Mutational analysis of a minibinder against DNA primase

The target was DNA primase from Rhodobacterales, possibly a single domain of the protein.

Target sequence: MSRLSVALFSASLAFLSGAGSPALAESDAERAARCTGQANIVTRAVELRADGADQGTATARLEASDSGIDPKYAPSISVLVGWIYTLPVDQLTPETSIAFQTQCLGYKP

Starting minibinder sequence: DEEEEIRREFREFLAEVIPSGEPFSEEQFARLVRILRRAAASPGLRKEMVQEMHDNLTPEQRKDVLKAQPLVIQEALANQ

This is the structural model for those sequences.
């Protein structure tokens, strides 16, 4: 009875196709791109602070549309700048951005 | 007071790690991350704690602090 076989097959397909919400999972490539974009913000924040900008000025500069920061990562700016402005001045080095990127690549929520 | 509890936990952490001068054990590292995570909503407390660690820890221990901070930051970014 092909109708029973088709019904079971159709129900299985409908069940499988109607399930899942994988849109929240980040691929390895997406994580690498995000970590690069966010590490660029860290680098820029380190440079701005090392050049004498206060936290508000650095945040505003990076949030400006002409900053060169990828708009996809603009929501990260205030958190990242806030972190950089807690650091001792001798940690305003490229090592800080490298440490961030290394941990970012290994972080899986 | 929540900040007072965090300060107490942080002082206990420092009292443990300062005398040894050694890089953090896996358990000590996790404990630091937990303390920093709790302080995340208090930027002034976080800055105070970071400065105190810088002033009192060895260079090798400070490398472990630099590893811990980005983990807490990644969590904050994920929760925006």
């Amino acid at each position: 009875m092909s109708r029973l076989s088709v019904a079971l097959f159709s129900a299985s397909l409908a069940f499988l196709s109607g399930a899942g919400s994988p849109a929240l999972a980040e691929s390895d490539a997406e994580r690498a791109a995000r970590c690069t974009g966010q590490a660029n913000i860290v680098t820029r924040a380190v440079e701005l602070r090392a050049d004498g900008a206060d936290q508000g000025t650095a945040t505003a500069r990076l949030e400006a549309s002409d900053s060169g920061i990828d708009p996809k990562y603009a929501p990260s700016i205030s958190v990242l700048v806030g972190w950089i402005y807690t650091l001792p001045v001798d940690q305003l080095t490229p090592e800080t951005s490298i440490a961030f990127q290394t941990q970012c690549l290994g972080y899986k929520p | 007071d929540e900040e007072e509890e965090i300060r107490r936990e942080f002082r206990e952490f420092l009292a443990e790690v300062i005398p040894s001068g050694e890089p953090f054990s896996e358990e000590q590292f996790a404990r630091l991350v937990r303390i920093l995570r709790r302080a995340a909503a208090s930027p002034g407390l976080r800055k105070e704690m970071v400065q105190e660690m810088h002033d009192n820890l060895t260079p090798e221990q400070r490398k472990d602090v630099l590893k811990a901070q980005p983990l807490v930051i990644q969590e904050a970014l994920a929760n925006q």

All structures and binding outcomes described here were predicted by computation, and none was measured in an experiment.

1. The first variant carried Gln80→Tyr, at the binder's C-terminus, and was predicted to bind far worse than the starting design, which remained the current lead. The glutamine had donated a hydrogen bond to the backbone of target Pro75, whereas the tyrosine only rested against that proline. Further away, binder Leu71 lost its contact with target Gln103, and binder Gln74 its hydrogen bond to target Arg34. The aromatic ring apparently offered too little to offset these losses.

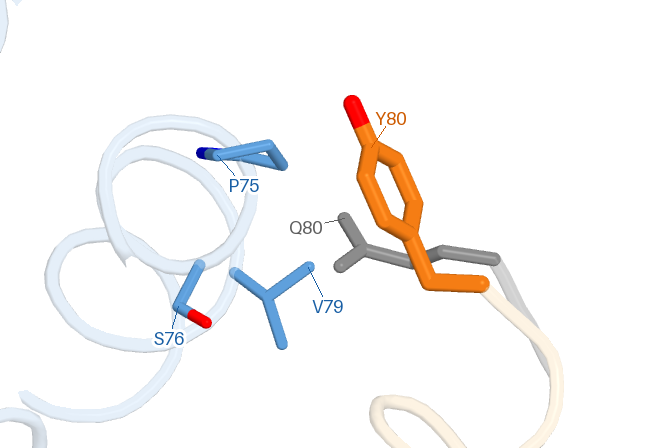
Gln80→Tyr beside target Pro75, Ser76 and Val79, with the old side chain in gray, the new one in orange and target residues in blue. Here and below, any dashes link polar atoms that lie close in one sampled model; the text follows the consensus of the predictions, so the two can differ.

2. Gln74→Asp, in the binder's fourth helix, scored far below the current lead. Gln74 had formed a hydrogen bond with target Arg34 while lying against target Phe100, Cys104 and Tyr107. The variant could not be placed reliably on the target, so its contacts were unknown. Aspartate can pair with arginine, but it is shorter than glutamine, and its charge was probably costly to bury beside this largely aromatic patch.

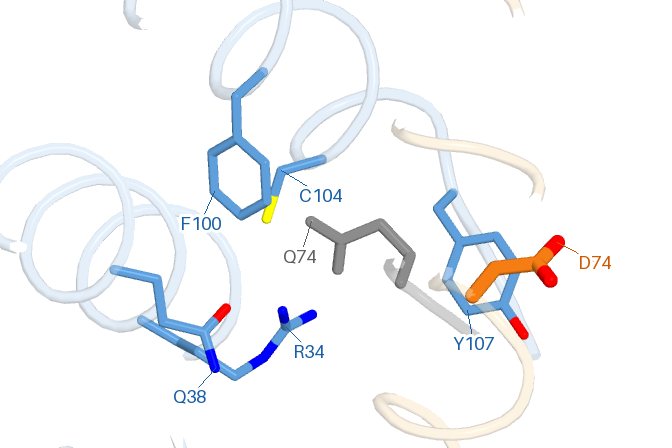
Gln74→Asp superimposed on the earlier design's pose, with target Arg34, Gln38, Phe100, Cys104 and Tyr107.

3. With Glu75→Tyr/Leu77→Thr, both in the fourth helix, predicted binding was much worse. Binder Glu75 had only grazed target Tyr107, but binder Leu77 had sat among target Ser76, Val79, Leu80 and Phe100. No dependable binding mode emerged for the variant. A small, polar threonine would be expected to fill that mostly hydrophobic site poorly, which made it the likelier cause, although the two mutations were not separated.

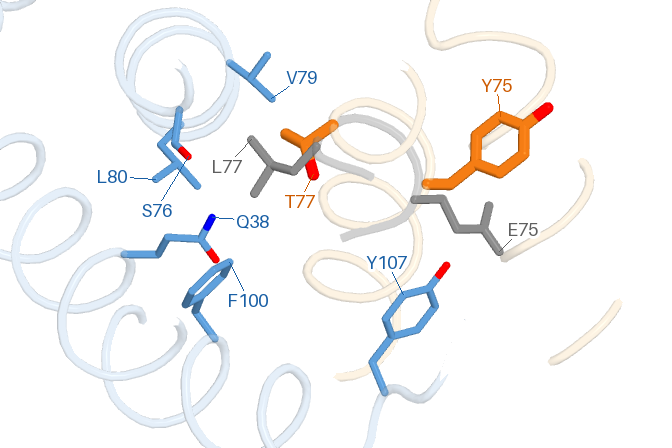
Glu75→Tyr/Leu77→Thr overlaid on the earlier design's pose, with target Gln38, Ser76, Val79, Leu80, Phe100 and Tyr107.

4. The Ala78→Val/Gln80→Val variant scored below the current lead. Binder position 78 stayed at the fringe of target Tyr107 with either side chain. Val80 touched target Pro75 but had no side-chain donor for the bond to its backbone, and the hydrogen bond between binder Gln74 and target Arg34 also disappeared. As in the first variant, polar interactions seemed to have been exchanged for little useful packing.

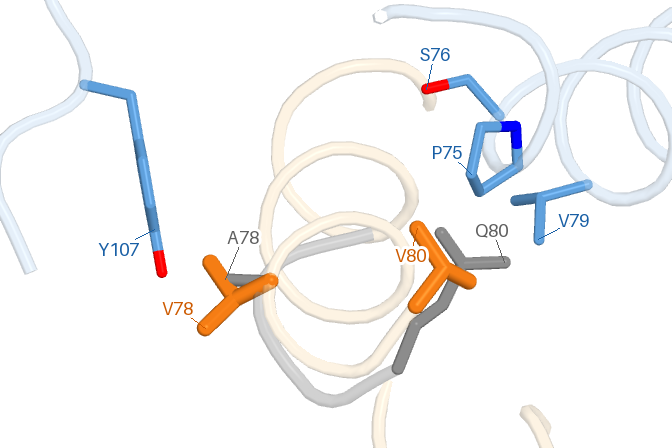
Ala78→Val/Gln80→Val with target Pro75, Ser76, Val79 and Tyr107.

5. Asp64→Leu, early in the fourth helix, left predicted binding essentially unchanged and was not retained. Neither side chain made a persistent contact with the target, which plausibly explained why replacing a charge with a hydrophobic group mattered so little. A new contact between binder Val50 and target Leu87 brought no evident benefit.

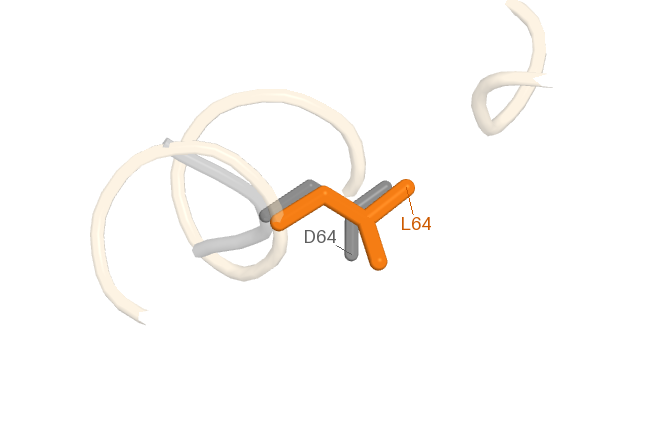
Asp64→Leu, with no target residue near enough to be drawn.

6. Gln69→Ile, also in the fourth helix, was predicted to bind far worse than the current lead. Both side chains lay against target Trp83, and the only other change was a shift of binder Leu71 from target Gln103 to target Tyr107. These contacts did not explain so large a decline. A β-branched residue may have suited the helix less well, or the glutamine amide may have been useful beside the indole.

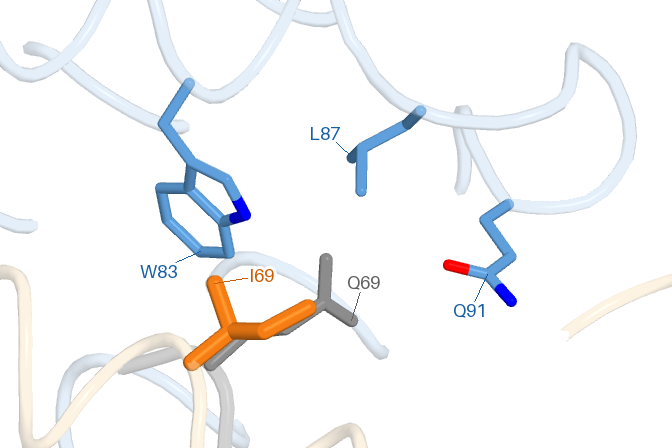
Gln69→Ile with target Trp83, Leu87 and Gln91.

7. The combination Ile73→Trp/Leu77→Tyr scored far below the current lead. Binder Ile73 had rested on target Trp83, one helical turn from Leu77 in its site between target Ser76, Val79, Leu80 and Phe100. With aromatic residues at both positions, the binder's placement became uncertain. The larger rings may have crowded a closely fitting face of the helix, but neither mutation could be blamed individually.

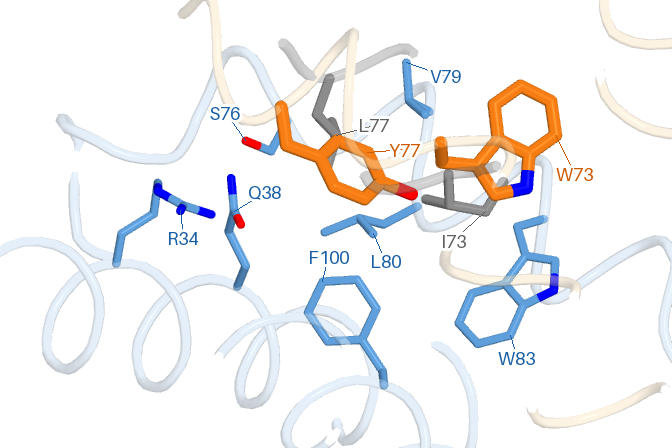
Ile73→Trp/Leu77→Tyr placed on the earlier design's pose, with target residues including Ser76, Val79, Leu80, Trp83 and Phe100.

8. Leu66→Asp/Glu75→Arg produced a large fall in predicted binding. In the current lead, Leu66 of the fourth helix contacted target Ala99, while Glu75 was peripheral. The variant yielded no trustworthy complex. A carboxylate is a poor partner for an alanine methyl group, and aspartate tends to weaken helices, although the charge reversal at binder position 75 could also have contributed.

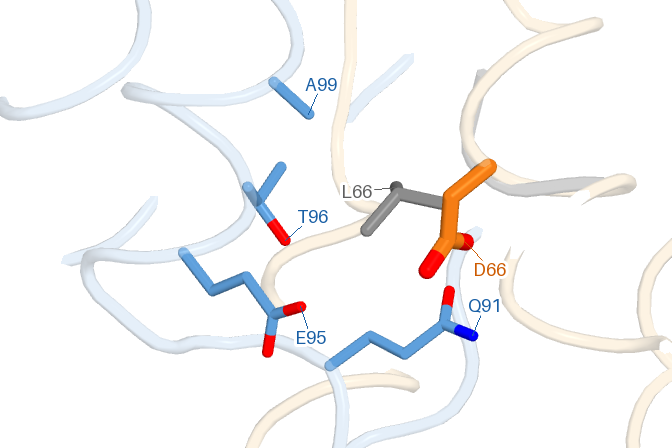
Leu66→Asp superimposed on the earlier design's pose, with target Gln91, Glu95, Thr96 and Ala99.

9. At the same two positions, Leu66→Lys/Glu75→Leu scored far below the current lead. Again the binding mode was unresolved. Since the decline occurred with either charge at binder position 66, losing the leucine beside target Ala99 was a simpler explanation than any particular repulsion. Both variants also removed binder Glu75, however, so this remained an inference.

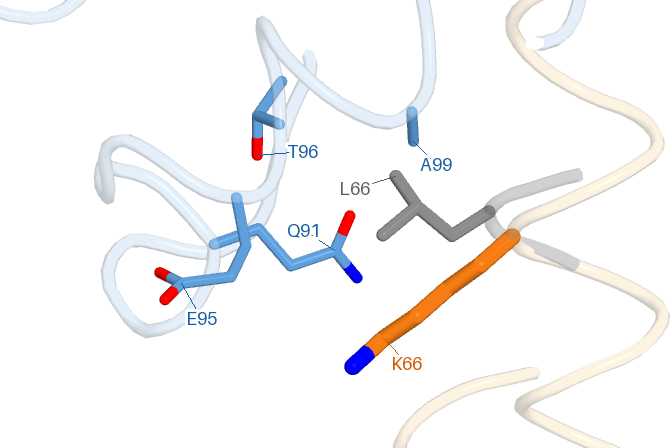
Leu66→Lys with target Gln91, Glu95, Thr96 and Ala99.

10. The Ile73→Trp/Gln74→Asn variant was predicted to bind much worse. Binder Trp73 reached target Val79 as well as Trp83, but the shorter Asn74 kept only target Tyr107, giving up Arg34, Phe100 and Cys104. Binder Leu77 left target Val79 and met target Gln38, to which its backbone formed a hydrogen bond. Binder Ala78 settled against target Tyr107, and binder Gln80 lost its bond to target Pro75. Together these changes suggested that the end of the helix had shifted into a less favorable position, despite its new contacts.

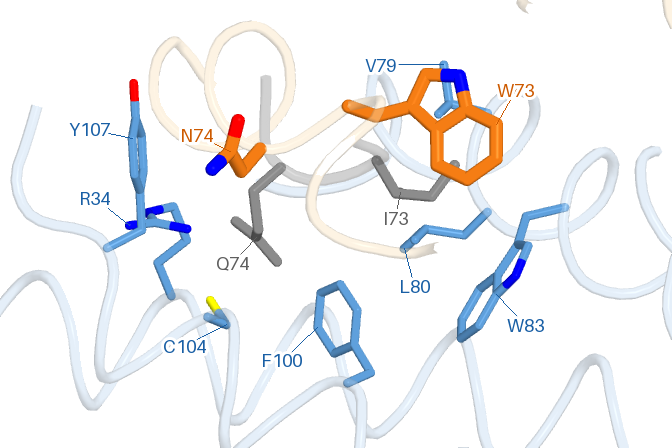
Ile73→Trp/Gln74→Asn with target Arg34, Val79, Leu80, Trp83, Phe100, Cys104 and Tyr107.

11. Gln74→Met/Gln80→Phe scored below the current lead, which was still the starting design. Methionine preserved the packing against target Phe100, Cys104 and Tyr107, and phenylalanine spread over target Pro75, Ser76 and Val79, but the hydrogen bonds of both glutamines were lost. New bonds joined the backbone of binder Lys67 to target Gln103, and binder Gln69 to target Trp83. These gains apparently did not make up for the missing amides.

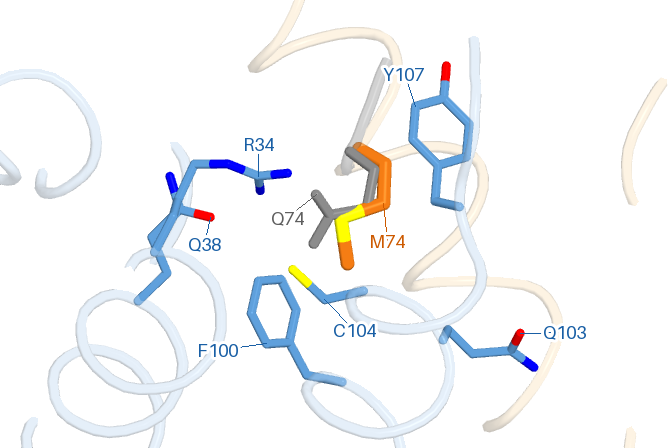
Gln74→Met with target Arg34, Gln38, Phe100, Gln103, Cys104 and Tyr107.

12. Val50→Ile/Ala76→Met was predicted to bind better and became the current lead. In the binder's third helix, Ile50 lay against target Pro88 as the valine had. In the fourth, Met76 made a full contact with target Val79, which the alanine had scarcely reached, and binder Gln69 gained a hydrogen bond to target Trp83. The flexible methionine plausibly extended the hydrophobic interface without disturbing its center, although the larger isoleucine could also have helped, and neither mutation was tested alone.

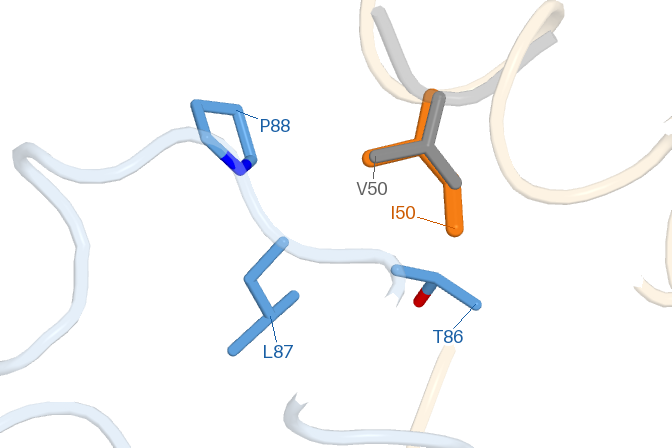
Val50→Ile with target Thr86, Leu87 and Pro88.

13. Gln74→Met/Gln80→Phe, now introduced alongside Ile50 and Met76, scored below the current lead and was discarded. Binder Met74 contacted target Phe100, Gln103, Cys104 and Tyr107, while binder Phe80 touched only target Pro75. The backbone of binder Lys67 again bonded to target Gln103, and the hydrogen bonds to target Arg34 and Pro75 were again absent. The same outcome in two backgrounds suggested that at least one glutamine suited its site better than the nonpolar replacement.

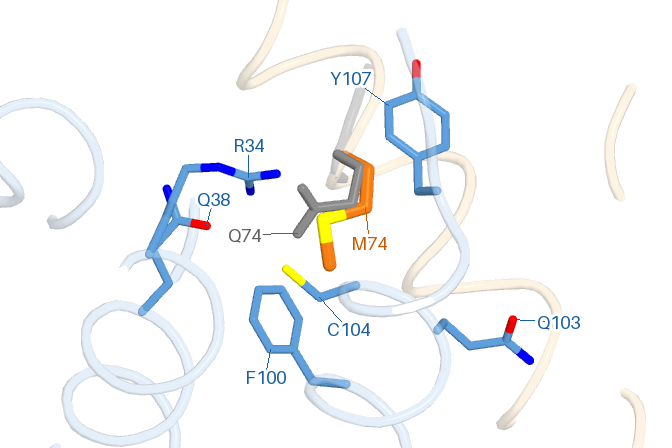
Gln74→Met among target Arg34, Gln38, Phe100, Gln103, Cys104 and Tyr107.

14. Pro70→Leu, in the fourth helix, scored above the current lead and was carried forward. The leucine kept the proline's contacts with target Trp83, Phe100 and Gln103 and added Ala99, while binder Ile73 gained target Val79. In exchange, binder Leu66 left target Ala99, binder Gln69 lost both its packing and its hydrogen bond with target Trp83, and binder Lys47 approached the similarly charged target Arg49. Leucine probably filled this hydrophobic surface well enough to outweigh those costs. It also restored a backbone NH group, which may have favored the helix.

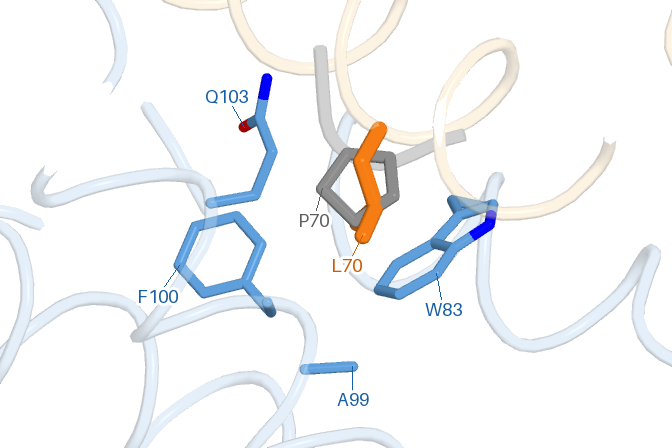
Pro70→Leu with target Trp83, Ala99, Phe100 and Gln103.

15. Gln80→Gly scored about level with the current lead and was not adopted. The glutamine had touched target Pro75 and bonded to its backbone, whereas the glycine made no lasting contact. That hydrogen bond therefore appeared dispensable, at least in this background. The earlier declines with tyrosine, valine or phenylalanine here may instead have reflected the incoming side chains or the accompanying changes at binder position 74.

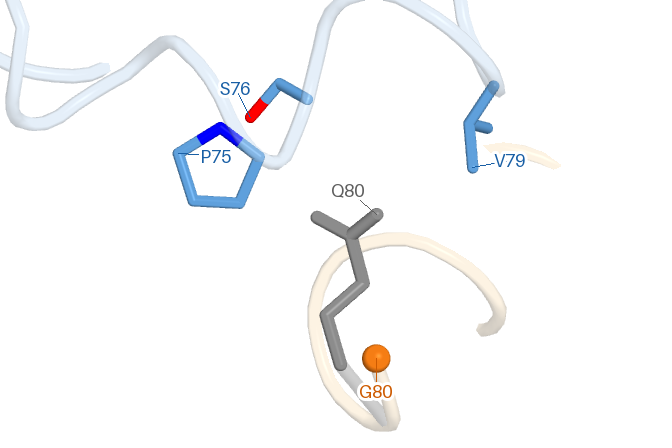
Gln80→Gly with target Pro75, Ser76 and Val79.

16. Leu71→Asn/Glu75→Asp made no appreciable difference to predicted binding, and the current lead was kept. Binder Leu71 had by now come to rest on target Tyr107, whereas Asn71 only skimmed that residue and target Gln103. Binder Asp75 was as marginal as the glutamate, and binder Gln69 regained its hydrogen bond to target Trp83. Both mutated positions seemed to tolerate these polar residues, although the recovered bond could have masked a small loss.

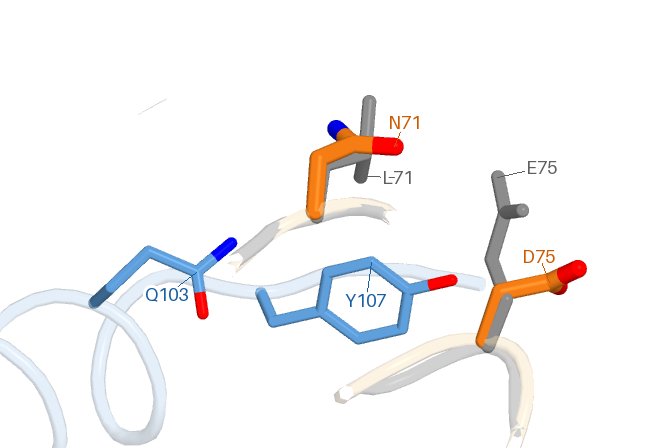
Leu71→Asn/Glu75→Asp with target Gln103 and Tyr107.

The best design overall was variant 14, which carried Val50→Ile/Pro70→Leu/Ala76→Met. It was predicted to bind far better than the starting design, and its interface was modelled with confidence.

Final sequence: DEEEEIRREFREFLAEVIPSGEPFSEEQFARLVRILRRAAASPGLRKEMIQEMHDNLTPEQRKDVLKAQLLVIQEMLANQ

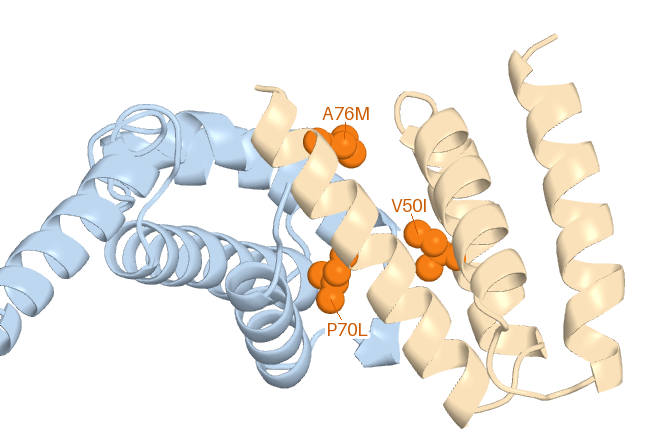
The final complex, with the target in pale blue, the binder in pale orange and the side chains that differ from the start as orange spheres.

Taken together, the predictions favored a fourth helix that presented aliphatic side chains to the target's hydrophobic surface. Binder Leu70 covered target Trp83, Ala99, Phe100 and Gln103, and was the only improvement traced to a single mutation. Binder Ile73 spanned target Val79 and Trp83, Met76 flanked target Val79, and Leu77 occupied the site formed by target Ser76, Val79, Leu80 and Phe100. Glutamine was preferred at binder position 74, beside target Cys104 and Tyr107. Every variant that replaced it scored lower, although its hydrogen bond to target Arg34 was not evident in the final model.

The third helix supplied a second, less explored patch. Binder Arg46 and Lys47 lay against target Thr86, the aliphatic Ile50 and the ring of His54 met target Pro88, and His54 formed hydrogen bonds with target Asp90 and Gln91. Outside the core, the binder tolerated leucine at position 64, asparagine at 71 together with aspartate at 75, and glycine at 80.

Among single mutations of the binder, the predictions disfavored aspartate at 74, isoleucine at 69 and tyrosine at 80. Paired mutations argued, less directly, against tryptophan at 73, threonine or tyrosine at 77, a charge at 66 and loss of the acidic residue at 75. Overall, the predictions favored moderately larger nonpolar side chains at existing points of contact, with binder Ile73, Gln74 and Leu77 left in place.